User: The target is eukaryotic 60S ribosomal protein L31: MPLRCQREQIKMVKPTGKRSTTEDIVTREYTIHLHRMVHGTSFKKRAPKAIKAIREFAAKAMGTKDVRLAPELNVAVWNKGVKTVPHRIRVRISRKRNDAEDAKEKLYALVSHVPVESFKGLNTVAVEETA

The starting design is a 92-residue minibinder: SDYGNPLEVVFDDKMMDLMNQMVDDLNDVLDKFENLEISEKEALAEFEKIRDKFIKKYIKERGMSKAQAKRQANAEVRALKKDLKAAKKRMQ

Predicted structure:
Amino acid sequence: MPLRCQREQIKMVKPTGKRSTTEDIVTREYTIHLHRMVHGTSFKKRAPKAIKAIREFAAKAMGTKDVRLAPELNVAVWNKGVKTVPHRIRVRISRKRNDAEDAKEKLYALVSHVPVESFKGLNTVAVEETA
Amino acid sequence: SDYGNPLEVVFDDKMMDLMNQMVDDLNDVLDKFENLEISEKEALAEFEKIRDKFIKKYIKERGMSKAQAKRQANAEVRALKKDLKAAKKRMQ
């Protein structure tokens, strides 16, 4: 059996790195301290300020301005009224490829809510998931 | 339940400005209720008018679908209705 067949099977590995470069696609969970981020803001506008703070947090964490919020996260932030926001909120932020040609950003961040009973011991963690 | 793009709303500066405008309008109504200028029933009616106004603005100015605009505006009005109930309880 000639050994050259083994070398050709090695070449059949898909070497196109653009799709296999996974640094663009990450998922992490964070605890966002909303109370600190809305400090000094008028009580009448704390909920929209909290949404802005979550957007800015995710944009910085994921390096994209295209931040999208899941509806359940939006509901959780607004749940206690516009003047009262949760002190902390646990979120999962996934950076994904934006396939639209007209997109301003190559990547986008999807922020979803992680309901928890307690925030004790919760830190930023990388989440390995395919969803 | 859908894992596609049904959950995504882009929160750029224009979206944040519209959200702030809606909250300002809703808070003006709540202030009138707290100052005894309007009844609870009148305040709730004004919230609904503001909701309809901003559904149109979200569609027109942000290009949101009708479903997305309704979801956003309903969340904001629901929040202010909770603030109204809290104010009513304090006044009793």

Where do they meet?

Advisor: All structures and outcomes here are computed predictions, with no experiment behind them. The binder's first and third helices cover a target surface formed by Pro48, Ile51, Trp78, Gly81 and Val82, while its N-terminal loop runs beside the target strand carrying Leu69. The target's Lys44, Lys45, Arg55 and Lys83 give the site a positively charged rim.

User: Would E76D in the binder be considered an affinity-maturing substitution?

Advisor: No, it erodes predicted affinity. Glu76, in the binder's third helix, rests against target Trp78, whereas the aspartate variant has no reliable pose. Aspartate keeps the charge but is a carbon shorter, so reach toward the ring may matter. The starting sequence remains the working design.

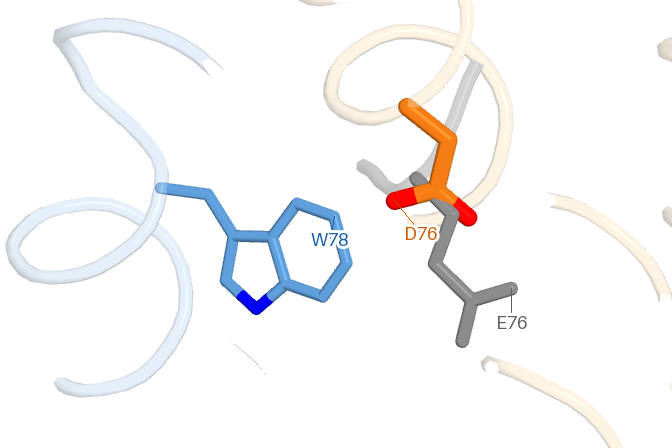
E76D is shown beside target Trp78, with the old side chain gray, the new one orange and the target blue. In every panel, a dashed line is a polar contact in that particular model; a bond that most other predictions lack is treated as absent in the text.

User: Does A79Y weaken binding?

Advisor: Yes, it is predicted to. Ala79, also in the third helix, lies against target Trp78 and Gly81. With tyrosine, the binder cannot be placed with confidence, plausibly because the ring cannot fit where a methyl group sits. Alanine stays.

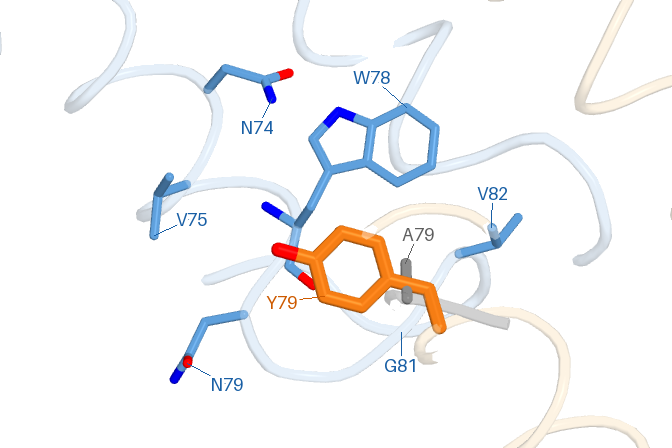
A79Y is shown with target Trp78, Asn79, Gly81 and their neighbors.

User: Is the A75I variant a stronger binder?

Advisor: Yes, far stronger by prediction. Ala75 in the third helix only grazes target Asn74 and Trp78, while isoleucine settles against target Val75 and Trp78. Binder Asn20 also gains contact with target Lys45. The larger hydrophobic side chain probably fills space that alanine leaves empty. A75I enters the working design.

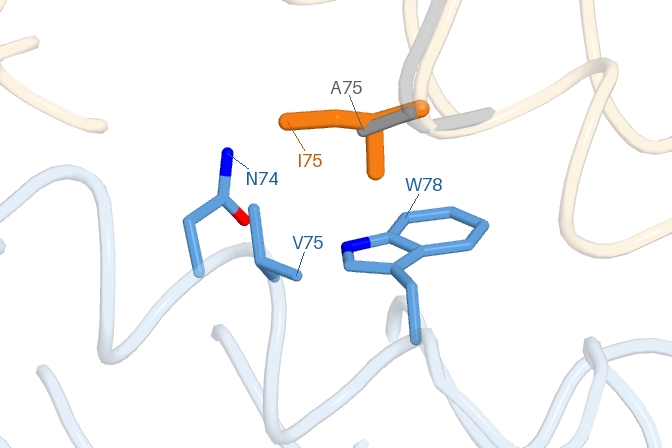
A75I is shown with target Asn74, Val75 and Trp78.

User: Would I75Y mature affinity?

Advisor: No, modelled affinity falls sharply. Tyrosine touches target Asn74 and Val75 but gives up isoleucine's contact with Trp78. Together with alanine, this suggests that fit against the tryptophan counts for more than size. Ile75 stays.

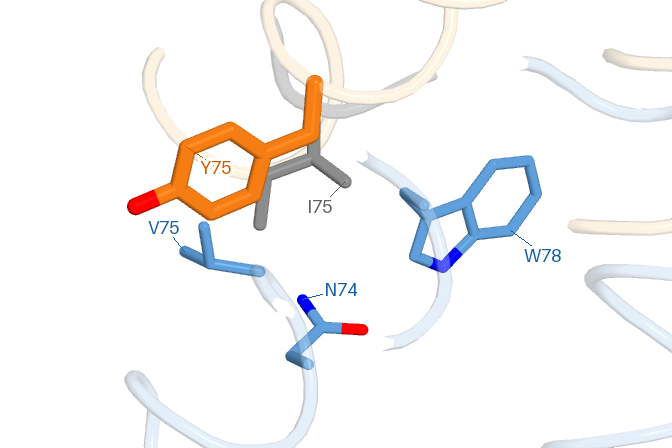
I75Y is shown with target Asn74, Val75 and Trp78.

User: Does Q72H weaken binding?

Advisor: Yes, in the prediction it does. Gln72 in the third helix hydrogen-bonds to target Asn74, which histidine hardly reaches. Binder Ile75 picks up contact with that asparagine, but binder Asn20 loses target Lys45. The rigid ring probably cannot place a polar atom where the flexible amide does, and glutamine is retained.

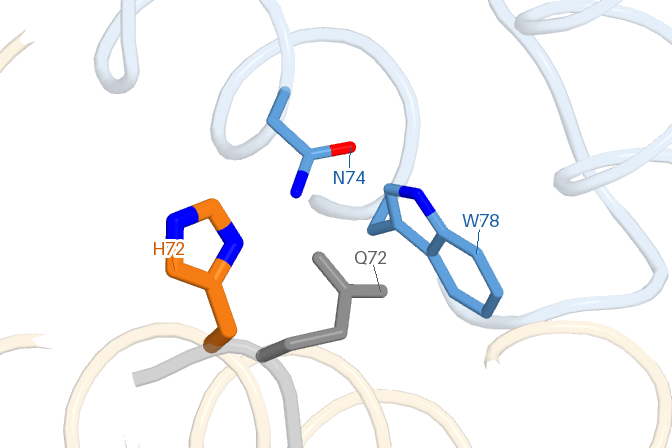
Q72H is shown with target Asn74 and Trp78.

User: Is the V10K variant a stronger binder?

Advisor: Yes, it is predicted to be stronger. In the binder's N-terminal loop, Val10 leans on target Arg68, while lysine lies against target Asp66, without a salt bridge. Binder Ile75 also gains target Asn74. A longer side chain with a polar tip may suit this charged patch better than valine. V10K is carried forward.

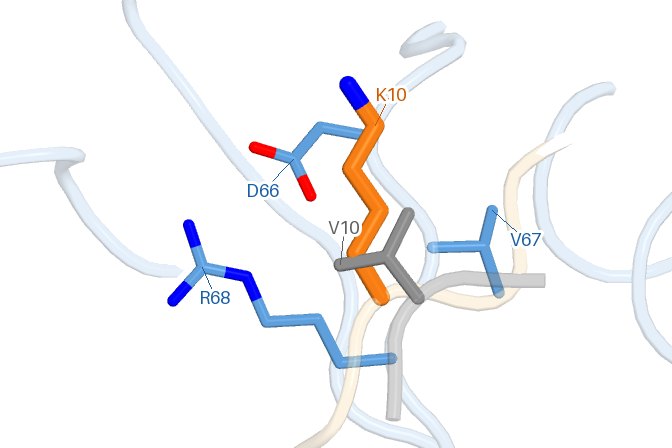
V10K is shown with target Asp66, Val67 and Arg68.

User: Would N27W count as affinity-maturing?

Advisor: No, it severely erodes predicted affinity. Asn27 in the first helix nestles against target Lys44 and hydrogen-bonds to its backbone. The tryptophan variant yields no dependable pose, so its contacts are unknown, but a bulky ring is probably a poor replacement for a small, closely fitted amide. Asn27 stays.

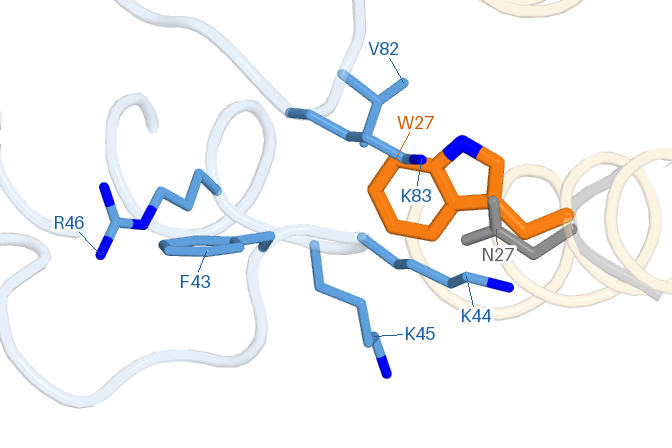
N27W is laid onto the earlier design's pose, near target Lys44, Lys45, Val82 and Lys83.

User: Does E8L weaken binding?

Advisor: No, predicted binding looks unaffected. Either side chain at this loop position touches target Leu110, and the variant loses the backbone hydrogen bond between binder Val9 and target Leu69. A more hydrophobic contact might offset that loss. The working design keeps Glu8.

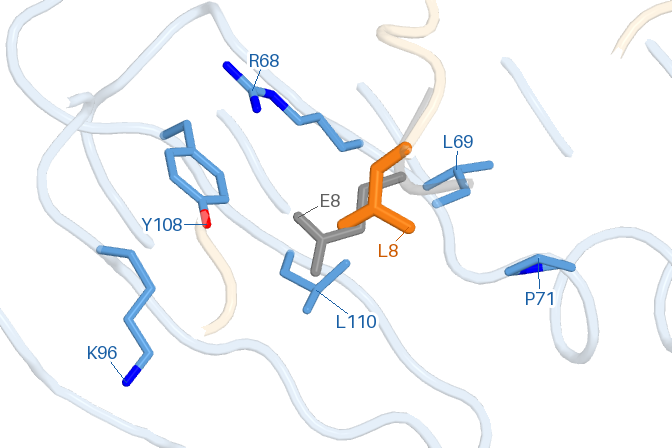
E8L is shown with target Arg68, Leu69, Leu110 and nearby residues.

User: Is the N20L variant a stronger binder?

Advisor: No, it is expected to bind about as well. Asn20 in the first helix now only skims target Lys45 and Pro48, while leucine sits against the proline. Binder Asp12 gains a backbone hydrogen bond to target Arg55, but binder Glu34 loses its salt bridge to target Lys83. These changes may cancel, and Asn20 remains.

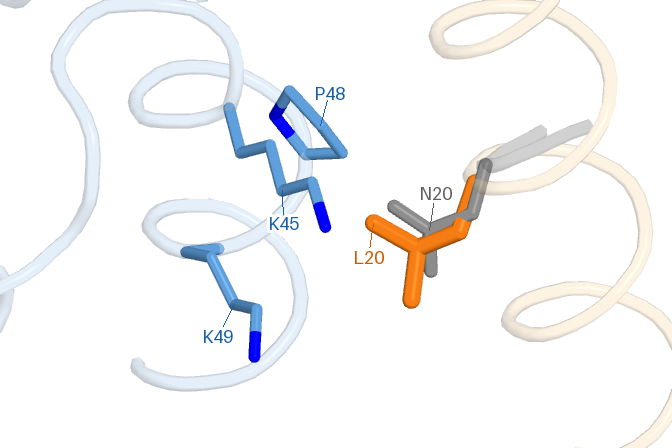
N20L is shown with target Lys45, Pro48 and Lys49.

User: Would F11I be an affinity-maturing substitution?

Advisor: Yes, it improves computed affinity. Phe11 in the binder's loop contacts target Ile51 and Leu69, and its backbone hydrogen-bonds to target Arg55 and Val67. Isoleucine keeps all of this and also presses against Arg55.

Elsewhere, binder Lys10 gains target Arg68, binder Met16 trades target Ile51 for Pro48, and binder Met19 loses target Trp78. The compact, branched side chain may seat the loop better along the target strand. F11I joins the working design.

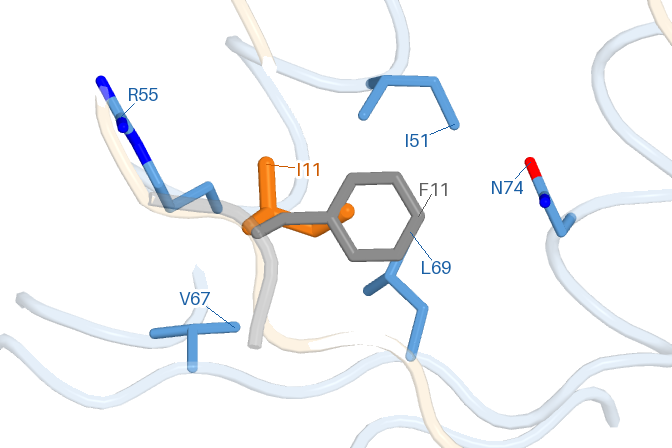
F11I is shown with target Ile51, Arg55, Val67 and Leu69.

User: Does R71H weaken binding?

Advisor: No, modelled binding is about the same. Both arginine and histidine at this third-helix position lie against target Pro71, suggesting that the contact needs neither arginine's length nor its full charge. The binder keeps Arg71.

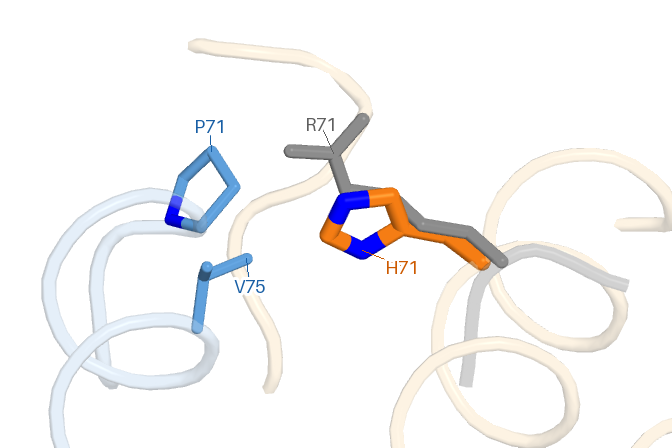
Binder substitution R71H is shown with target Pro71 and Val75.

User: Is the R78S variant a stronger binder?

Advisor: No, it is predicted to bind about equally. Binder Arg78, in the third helix, makes no lasting contact with the target, and neither does serine, which likely explains the tolerance. This round leaves the working design unchanged.

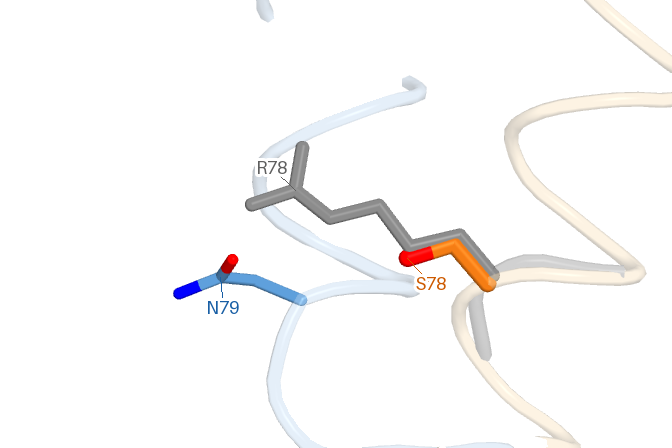
Binder substitution R78S is shown with target Asn79.

User: Would D13Q mature affinity?

Advisor: No, predicted affinity drops steeply. Asp13 in the first helix forms a salt bridge with target Arg55. Neutral glutamine finds no consistent partner, and the binder shifts on the target. The charge pair probably helps hold this end of the helix in place, and Asp13 stays.

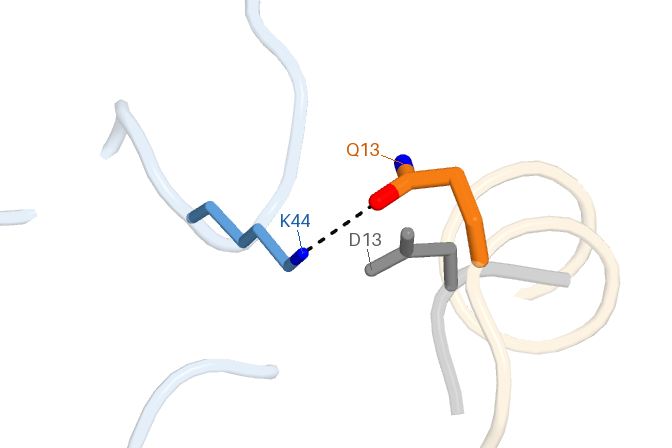
D13Q is shown with target Lys44, the old binder laid onto the new pose.

User: Does M19I weaken binding?

Advisor: No, binding looks unaffected in the prediction. Met19 in the first helix touches target Ile51. Isoleucine instead meets target Pro48 and Trp78, while binder Met16 takes over the Ile51 contact. The hydrophobic packing seems to redistribute without net benefit, and Met19 is retained.

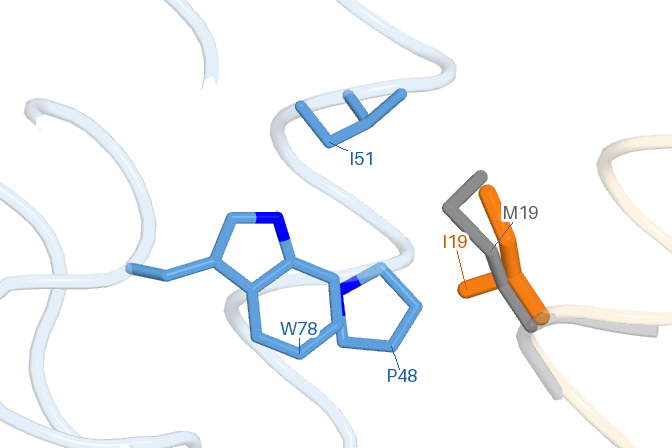
M19I is shown with target Pro48, Ile51 and Trp78.

User: Is the A79V variant a stronger binder?

Advisor: No, it is a far weaker binder by prediction. Valine keeps alanine's contact with target Trp78 but loses Gly81. Binder Lys82 loses packing and a hydrogen bond with target Asn79, and the salt bridge from binder Glu34 to target Lys83 disappears. As in the tyrosine round, extra bulk seems to prevent the helix from approaching closely. Ala79 stays.

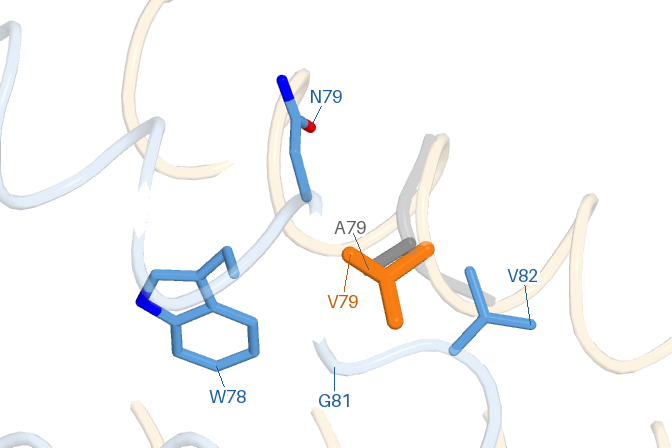
A79V is shown with target Trp78, Asn79, Gly81 and Val82.

User: Would M19L be considered affinity-maturing?

Advisor: No, computed affinity stays flat. Where methionine rests on target Ile51, leucine only brushes that residue and target Trp78. Binder Met16 again gains contact with Ile51, which may compensate. The substitution is not carried forward.

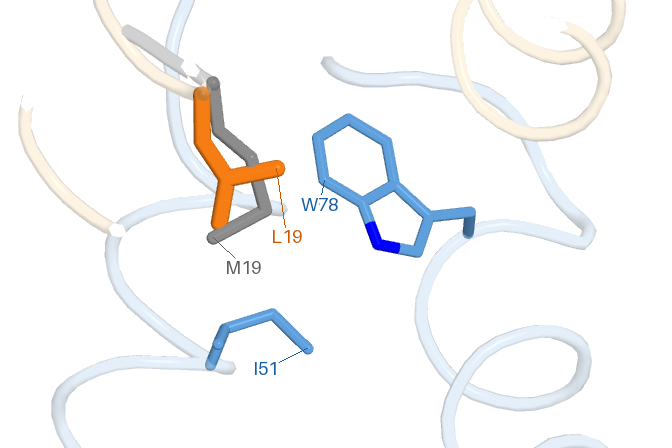
M19L is shown with target Ile51 and Trp78.

User: Does Y3H weaken binding?

Advisor: No, little change in binding is expected. Neither tyrosine nor histidine, in the loop near the binder's N-terminus, engages the target persistently, so there appears to be little to gain or lose. Tyr3 remains.

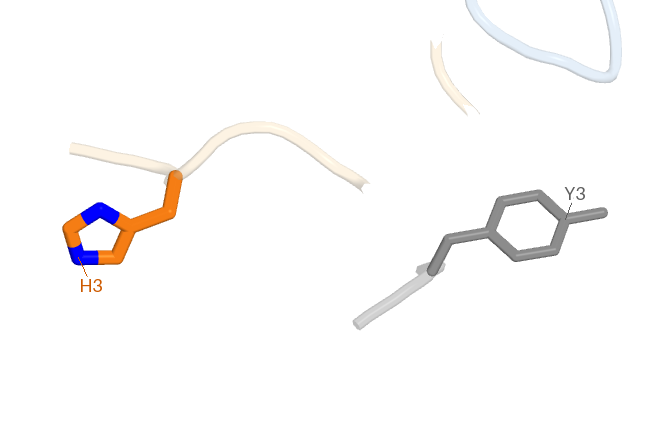
Y3H is shown with the old binder laid onto the new pose and no target residue close enough to draw.

User: Is the K10Q variant a stronger binder?

Advisor: No, its predicted binding is about as good. Glutamine lies against target Asp66 and Arg68, just as lysine now does. Because glutamine is neutral, lysine's advantage over valine probably comes from length and polarity more than from charge. The binder keeps Lys10.

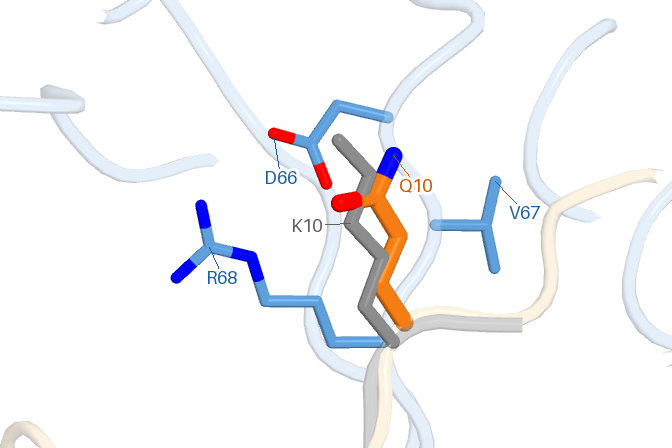
K10Q is shown with target Asp66, Val67 and Arg68.

User: Which design ranks best overall?

Advisor: The one carrying A75I, V10K and F11I: SDYGNPLEVKIDDKMMDLMNQMVDDLNDVLDKFENLEISEKEALAEFEKIRDKFIKKYIKERGMSKAQAKRQANIEVRALKKDLKAAKKRMQ

It is predicted to bind far better than the starting design, and its interface is modelled with confidence.

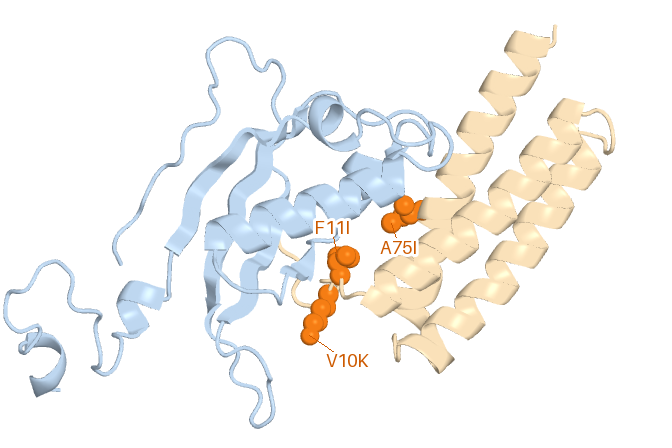
The whole final complex shows the target in pale blue and the binder in pale orange, with side chains that differ from the start as orange spheres.

User: What does this target want from a binder?

Advisor: The predictions favor a third helix fitted closely around target Trp78. On the binder, that means a branched aliphatic side chain like Ile75, a very small one like Ala79, and the reach of Glu76, with Gln72 offering an amide to target Asn74. Along the target strand, they favor backbone hydrogen bonds from the binder's loop, isoleucine over phenylalanine at position 11, and a long polar side chain at position 10.

At the positive rim, they favor binder Asp13 paired with target Arg55, and binder Asn27 bonded to the backbone of target Lys44. Binder Asp24, Asp31 and Glu34 add modelled salt bridges to target Lys45, Lys44 and Lys83 respectively, though no round tests them directly. Binder positions 3, 8, 19, 20, 71 and 78 tolerate the substitutions tried.

The predictions argue against added bulk at binder positions 27 and 79, tyrosine or alanine at 75, a shorter acid at 76, histidine at 72, and removing the negative charge at 13.